# Mutations in a minibinder against a GCN5-related N-acetyltransferase

The binder covered an alanine-rich helix, neighbouring loops and part of the sheet of a GCN5-related N-acetyltransferase from Pseudomonadota. Its 68 residues formed three helices and a short tail. All structures and binding effects described here were computed, and none was measured.

Target sequence: MLGALLEPLKGEGVCLRPFVSADAEAFVGAARESARSVGRWMSWCHEDFSVDEARAWFAICAAELAAGSAVELGIFAADGDEVLGGIGLNHLIVEHKLCNLGYWVRASRQREGVATRAVRTLARFGFAELGLMRIEIVVAEGNLSSAGVARKAGALCEGLIRNRLVVGGVSVPAWMFSMVPEAFGPPQ

Starting binder: MDDGRDFSLEDIVEIVDEFQEARRRFRRSKDSDASREAQKLAKRFARLLRNSPEARKFRSRMSGSSIN

Predicted starting complex, target first:
């Protein structure tokens, strides 16, 4: 898995890179404006999300990237300055060469294909550089926007998994989508 | 200091700028000293996460429901 430092991943008009301290205020702005969209599905994303919470998240992302246990990145505009959202590979099972992929896009930049392009970019990295053989995208039933992103990124819907996620304190079913290297090019 | 003690989420936040600066130096110059410093800070962060129930809980909130 990756060590301490990573070059930005660029592709399809987005830039994926680790968050740094200077991004904290922009991250907070993105999170707070997204409380009614992203926040429906992700409890951390609320109107009172703070700079201290952003800095804490950035520190955790940095530590996990350095340890090789997760790749949690910011989605930035092509010039690298505007925070568009977040995306990451996490819950790695090394023995089985698989992990989870999660994403969110700030409310003001949704429906522009940002998430789809970010998913393709990070999945390609996961297969080519990390040697992954499977990437999972788990979408709460009813989250049609996220399911649309998974399908447009080329993920295969494998079925509905009972009580797979907790949303708003309630266990809900979720769609299991998957991506494998052959969908994105040569195998490892 | 024993690396086995519990650390708060605030402890992790307090050293984040140090780690980020080391990473910026490495990215800008490929300086081998900056790389070694970043690796040392990475080991420190890994220990803090392992020994901080608050950090693990916060992490779960940020990623366990990060599927959009």
């Amino acid at each position: 898995m990756l060590g301490a430092l990573l070059e930005p991943l660029k592709g399809e008009g987005v830039c994926l890179r680790p968050f740094v301290s200077a991004d904290a205020e922009a991250f907070v702005g993105a999170a707070r404006e997204s409380a009614r969209s992203v926040g429906r599905w992700m409890s951390w994303c609320h109107e009172d999300f703070s700079v201290d919470e952003a800095r804490a998240w950035f520190a955790i992302c940095a530590a996990e990237l350095a340890a090789g246990s997760a790749v949690e990145l910011g989605i930035f505009a092509a010039d690298g300055d505007e925070v568009l959202g977040g995306i990451g590979l996490n819950h790695l099972i090394v023995e089985h060469k698989l992990c989870n992929l999660g994403y969110w896009v700030r409310a003001s930049r949704q429906r522009e294909g940002v998430a789809t392009r970010a998913v393709r970019t990070l999945a390609r990295f996961g297969f080519a550089e990390l040697g992954l053989m499977r990437i999972e995208i788990v979408v709460a039933e009813g989250n049609l926007s996220s399911a649309g992103v998974a399908r447009k990124a080329g993920a295969l819907c494998e079925g509905l998994i009972r009580n797979r996620l907790v949303v708003g304190g309630v266990s809900v079913p979720a769609w299991m989508f998957s991506m494998v290297p052959e969908a994105f090019g040569p195998p490892q | 200091m024993d690396d086995g003690r519990d650390f708060s989420l605030e402890d992790i936040v307090e050293i984040v700028d140090e780690f980020q600066e080391a990473r910026r130096r490495f990215r800008r110059s490929k300086d081998s000293d900056a790389s070694r410093e970043a690796q040392k800070l990475a080991k420190r962060f890994a220990r803090l996460l392992r020994n901080s129930p608050e950090a693990r809980k916060f992490r779960s909130r940020m990623s366990g429901s990060s599927i959009n």

Each candidate was made by mutating the template, meaning the best binder up to that point.

1. With isoleucine 67 changed to arginine, the predicted complex stayed about as strong as before. Ile67, in the binder's tail, had rested against target Asn100 and Val138, whereas arginine only grazed them. That packing apparently mattered little, and the template was kept.

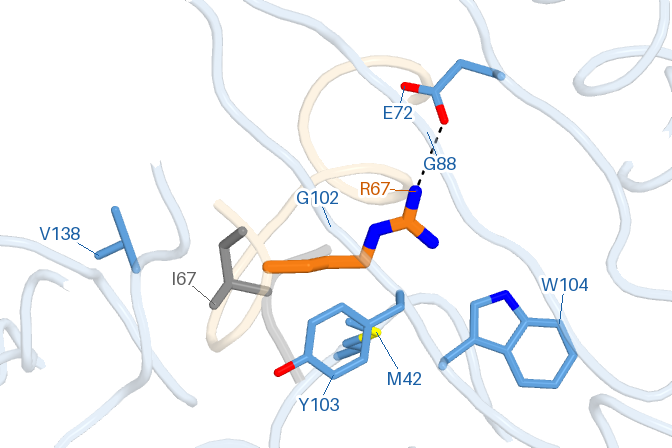
Isoleucine 67 to arginine near target Met42, Glu72 and Val138, with the old side chain in gray, the new one in orange and target residues in blue. Each close-up shows one of several predicted models, with close polar atoms joined by dashes; the text goes by what most predictions agree on, which may be fewer bonds.

2. The variant combining phenylalanine 19 to leucine, glutamine 20 to histidine and arginine 59 to tyrosine reduced predicted affinity. Binder Phe19 had covered target Ala62 and Ala66, Gln20 had hydrogen-bonded to the target backbone, and Arg59 had formed salt bridges with target Glu64 and Glu72. Tyrosine lacks the charge for those bridges, but the candidate could not be placed reliably, so the cause remained open.

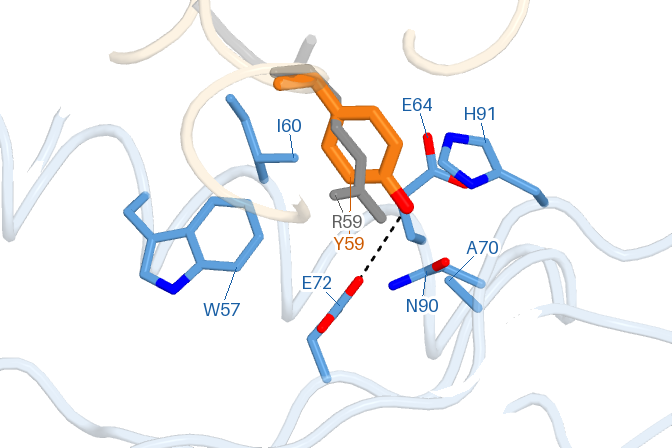
Arginine 59 to tyrosine, with target Trp57, Ile60, Glu64 and Glu72.

3. Relative to the template, valine 16 to phenylalanine with phenylalanine 58 to histidine seemed to favor complex formation in the model. Binder Val16 had touched only target Ala59, while the larger ring also reached target Phe58 and Ala62. Binder His58 retained the packing against target Glu53, Ala56, Trp57 and Ile60 and added a hydrogen bond to the Glu53 backbone. Either mutation could have helped, and both entered the template.

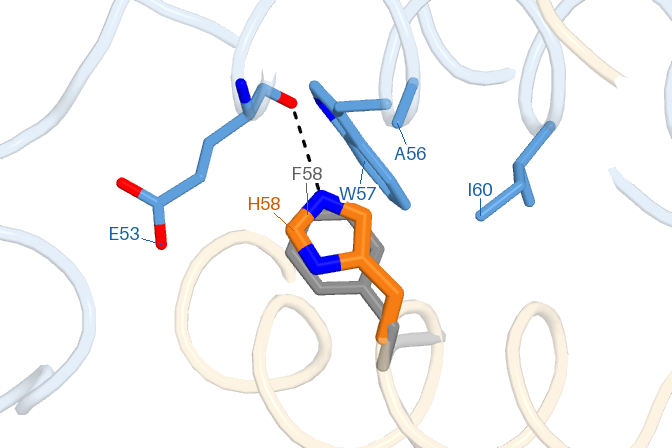
Phenylalanine 58 to histidine, with target Glu53, Ala56, Trp57 and Ile60.

4. In the mutant carrying leucine 9 to tyrosine and leucine 49 to arginine, predicted binding was greatly diminished. Binder Leu9 had lain against target Ala56, and Leu49 against target Ile60 and Ala63. No dependable arrangement emerged for the mutant. A bulky ring or a charge may have fitted poorly on this nonpolar helix face.

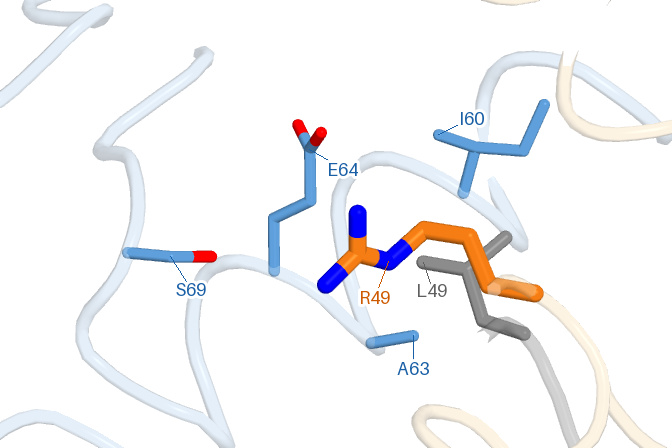
Leucine 49 to arginine, with target Ile60, Ala63 and Glu64.

5. Phenylalanine 26 to alanine on the binder left predicted binding flat against the template. Removing this first-helix ring ended its contact with target Leu5, while binder Phe16 picked up target Ser21. The ring appeared dispensable, but the mutation was not adopted.

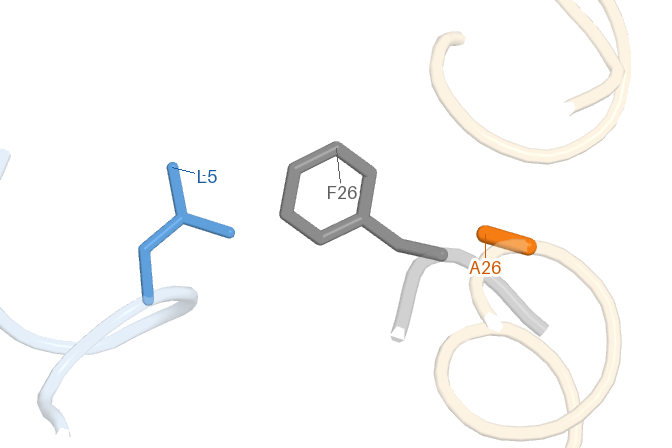
Phenylalanine 26 to alanine beside target Leu5.

6. Owing to phenylalanine 26 to methionine, methionine 62 to isoleucine and isoleucine 67 to arginine, the modelled complex weakened. Binder Met26 lost hold of target Leu5. Binder Ile62 still met target Trp44, Phe49 and Trp57 and added a backbone hydrogen bond to Trp44, while Arg67 lay against target Met42 and Ile87 and paired with Glu72. These contacts did not explain the decline, although branched isoleucine may have suited the aromatic cluster less well than flexible methionine.

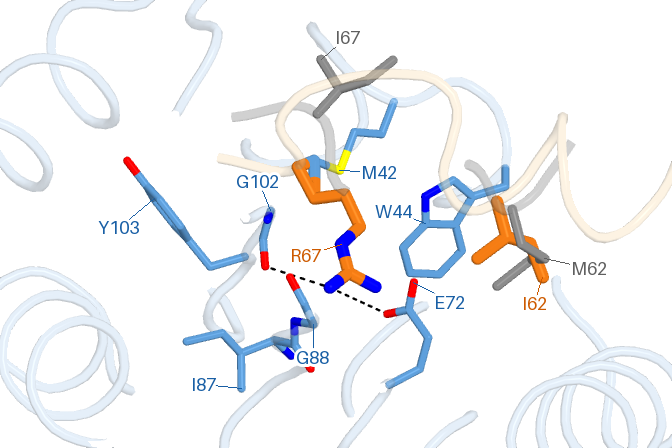
Isoleucine 67 to arginine and methionine 62 to isoleucine, with target Met42, Trp44, Glu72 and Ile87.

7. The arginine 61 to lysine variant was neutral for predicted affinity. On the binder's third helix, lysine kept the packing with target Trp44 and the salt bridge to target Glu53. The lost hydrogen bond to target His46 seemed to count for little. Arginine stayed in the template.

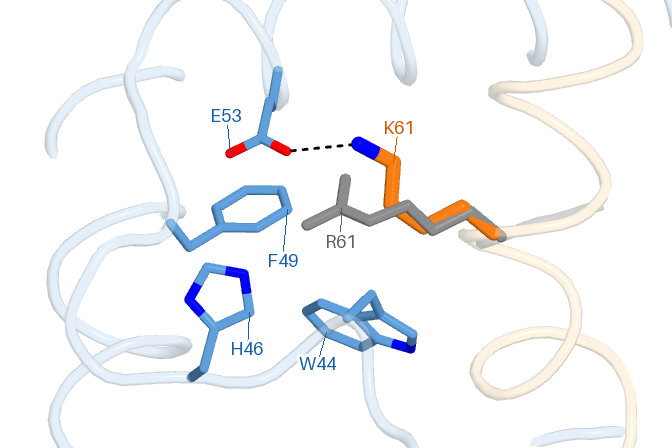
Arginine 61 to lysine, with target Trp44, His46 and Glu53.

8. Compared with the template, arginine 61 to leucine with serine 66 to methionine was predicted to disfavor complex formation. Binder Leu61 still touched target Trp44 but could not make the polar links to His46 and Glu53. Binder Met66 settled against target Asn100, and Gln20 slipped off target Val20. The missing charge was a plausible cause, though it was not isolated.

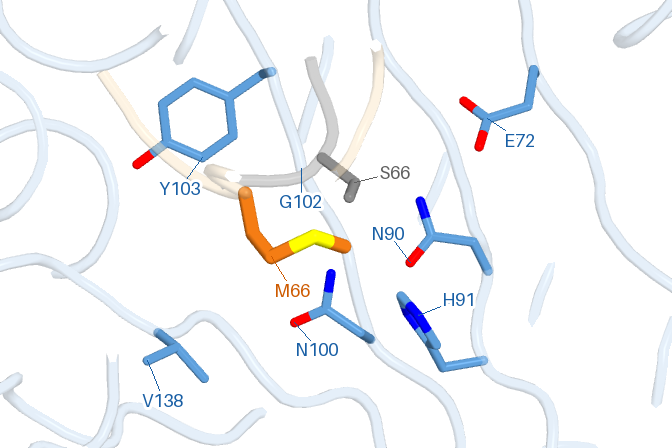
Serine 66 to methionine, with target His91, Asn100 and Val138.

9. In the mutant with isoleucine 12 to methionine, serine 35 to arginine and isoleucine 67 to arginine, predicted binding was enhanced. Positions that had made little or no contact now engaged the target: Met12 at target Ala59, Arg35 at target Leu5 and Arg67 at target Met42. Elsewhere, binder Ala46 gained target Ala67, the Met62 backbone bonded to target Trp44, and Leu49 left target Ile60. Longer side chains may have bridged gaps, with no single one demonstrably responsible. All three were carried forward.

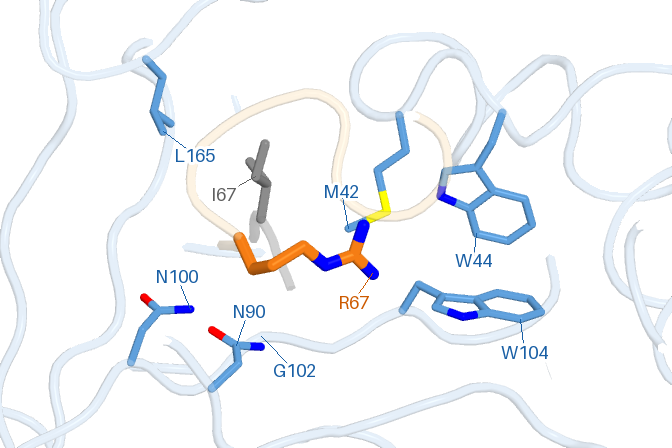
Isoleucine 67 to arginine, with target Met42, Trp44 and Asn90.

10. Arginine 61 to glutamine with serine 65 to proline brought predicted binding down from the template. Binder Gln61 lost the salt bridge to target Glu53. Binder Pro65, lacking a hydroxyl, gave up a hydrogen bond to the backbone of target Val166 and leaned on Leu165 instead. Binder Arg59 also parted from target Glu72, so polar losses may have outweighed new packing elsewhere.

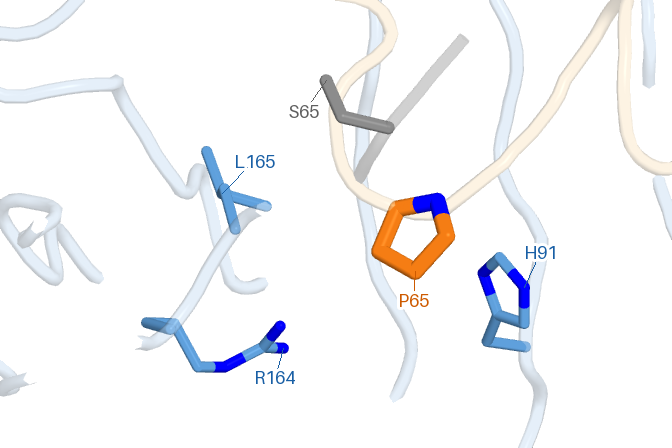
Serine 65 to proline near target His91, Arg164 and Leu165, with the old binder laid onto the new pose.

11. Owing to phenylalanine 45 to tryptophan, the predicted complex weakened. Phe45, on the binder's second helix, had sat against target Ala62 and Ala63, but tryptophan found no lasting contact. Its double ring was probably too large to fit against this shallow surface.

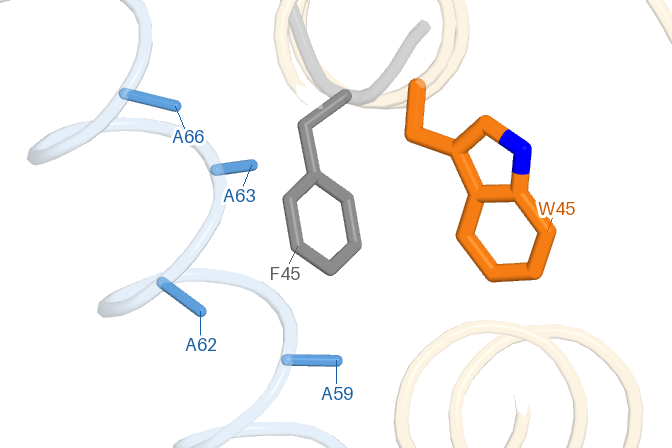
Phenylalanine 45 to tryptophan, with target Ala59, Ala62, Ala63 and Ala66.

12. The arginine 61 to proline variant sharply reduced predicted affinity. Arginine had paired with target Glu53, and the mutant had no trustworthy placement. Besides removing the charge, proline probably distorted the third helix, which presented binder His58, Arg59 and Met62 to the target.

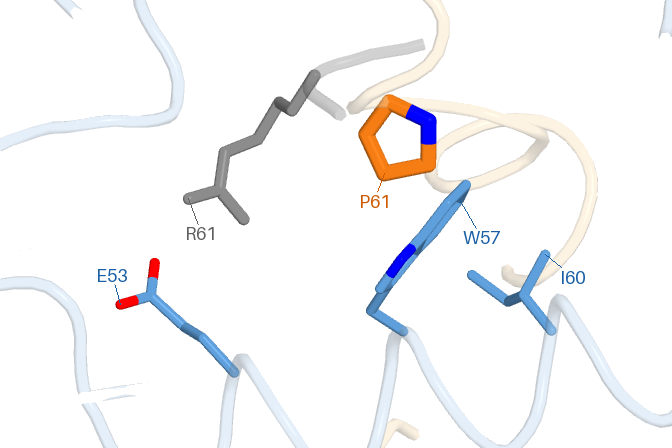
Arginine 61 to proline, with target Glu53, Trp57 and Ile60.

13. Relative to the current template, arginine 61 to lysine again seemed to leave modelled complex formation unaffected. Lysine preserved the salt bridge to target Glu53 and added contact with target Trp44, while binder Leu49 regained target Ile60. Either positive side chain appeared adequate, and the template was unchanged.

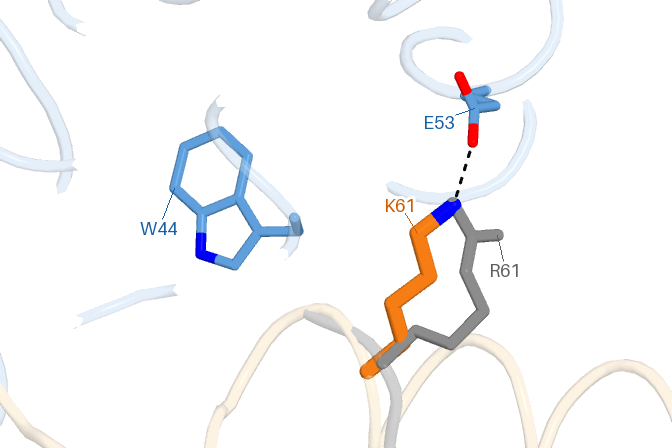
Arginine 61 to lysine, with target Trp44 and Glu53.

14. In the mutant with valine 13 to leucine, arginine 35 to leucine and arginine 61 to alanine, computed binding was diminished. Binder Leu13 made firmer contact with target Arg55, but Leu35 scarcely reached target Leu5, Ala61 could not pair with target Glu53, and Phe16 lost target Val20. Any of these losses could have contributed.

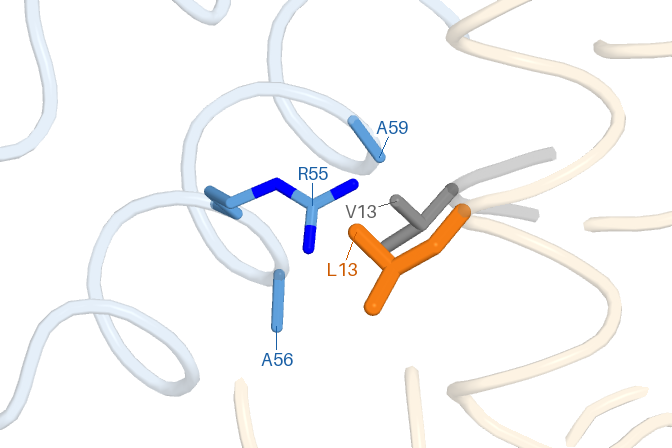
Valine 13 to leucine, with target Arg55, Ala56 and Ala59.

15. Glutamine 20 to threonine, arginine 61 to alanine and serine 66 to glutamate took predicted binding below that of the template. The shorter binder Thr20 kept target Val20 but lost its hydrogen bonds to target Ser21, and Ala61 dropped the bridge to target Glu53. A new hydrogen bond from binder Glu66 to target Asn143 apparently did not compensate.

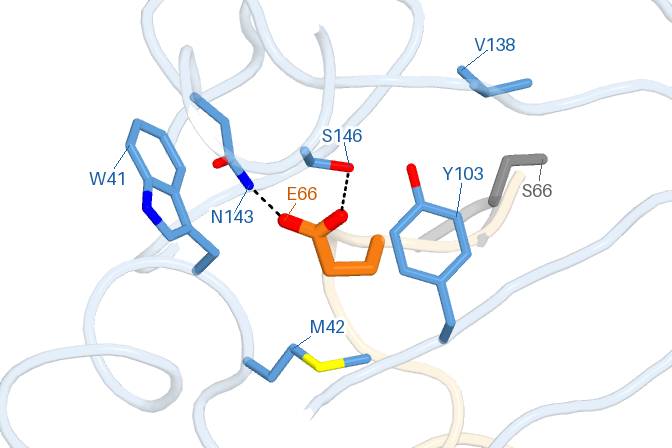
Serine 66 to glutamate near target Tyr103, Val138 and Asn143, with the old binder laid onto the new pose.

16. Owing to arginine 59 to lysine, methionine 62 to proline and asparagine 68 to aspartate, the modelled complex weakened severely. Binder Arg59 had bridged target Glu64 and Glu72, Met62 had nestled among target Trp44, Phe49 and Trp57, and binder Asn68 had only brushed the surface. The new contacts could not be established. Proline was the likeliest culprit, since it both shortens the side chain and strains a helix.

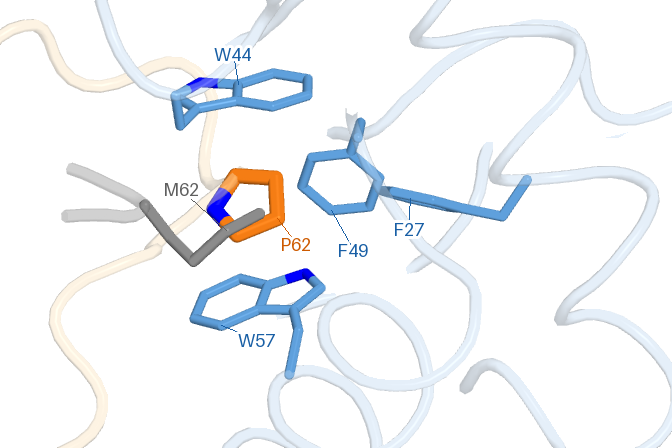
Methionine 62 to proline, with target Phe27, Trp44, Phe49 and Trp57.

17. The phenylalanine 45 to leucine variant greatly enhanced predicted affinity. Leucine kept target Ala63 and let go of Ala62, while binder Met12 and Leu49 gained target Ile60 and binder Val13 gained target Ala56. Taken with the tryptophan result, this suggested that a smaller side chain let the binder's helices seat better. The gain came despite loss of the bridge between binder Arg61 and target Glu53, so that pair was not essential here. This candidate became the template.

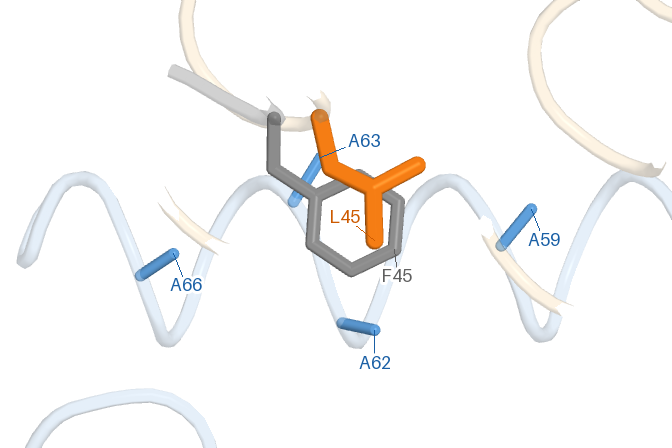
Phenylalanine 45 to leucine, with target Ala59, Ala62, Ala63 and Ala66.

18. Relative to the template, glutamine 20 to asparagine with arginine 59 to glutamate seemed to leave predicted complex formation about the same. Binder Asn20 lost the hydrogen bonds to target Ser21. Binder Glu59 lost the salt bridges to target Glu64 and Glu72 and put a like charge near Glu64. The contacts did not explain this tolerance, and neither mutation was retained.

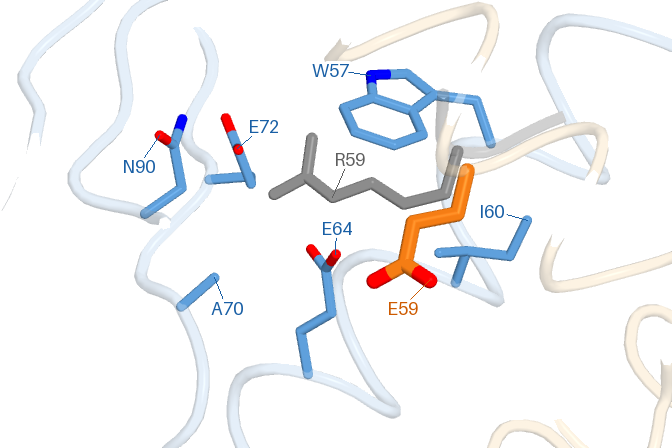
Arginine 59 to glutamate, with target Ile60, Glu64 and Glu72.

The best design overall was candidate 17, predicted to bind far better than the starting binder and modelled with a confident interface. It carried Met12, Phe16, Arg35, Leu45, His58 and Arg67.

Final binder: MDDGRDFSLEDMVEIFDEFQEARRRFRRSKDSDARREAQKLAKRLARLLRNSPEARKHRSRMSGSSRN

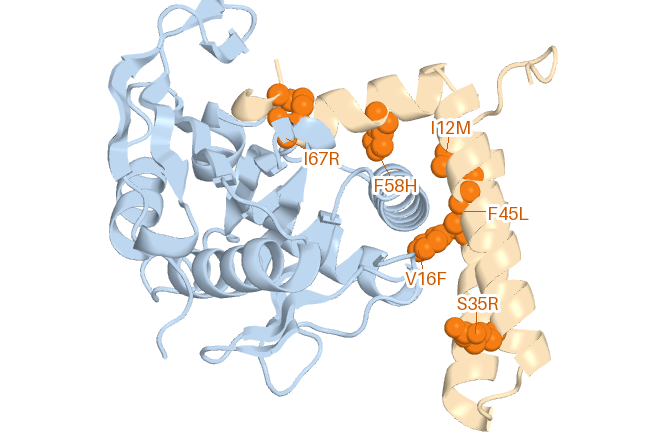
The whole final complex, with the target in pale blue, the binder in pale orange and side chains that differ from the start as orange spheres.

The predictions favored a closely fitted nonpolar face against the target helix from Ala56 to Ala67, supplied by binder Leu9, Met12, Val13, Phe16, Leu45, Ala46 and Leu49. The clearest preference was at binder position 45, where leucine surpassed phenylalanine and tryptophan fell behind both. On the binder's third helix, they favored histidine at 58, able both to pack and to hydrogen-bond, and methionine at 62 among the target's aromatic rings, although neither position was mutated alone.

Arginine or lysine was the safest choice at binder position 61. Binder Gln20 and Arg59 offered polar partners for target Ser21 and for target Glu64 and Glu72, respectively, but could be replaced together at little predicted cost. The predictions argued against extra bulk at position 45, proline in the third helix, and the combination of tyrosine at 9 with arginine at 49 on the nonpolar face.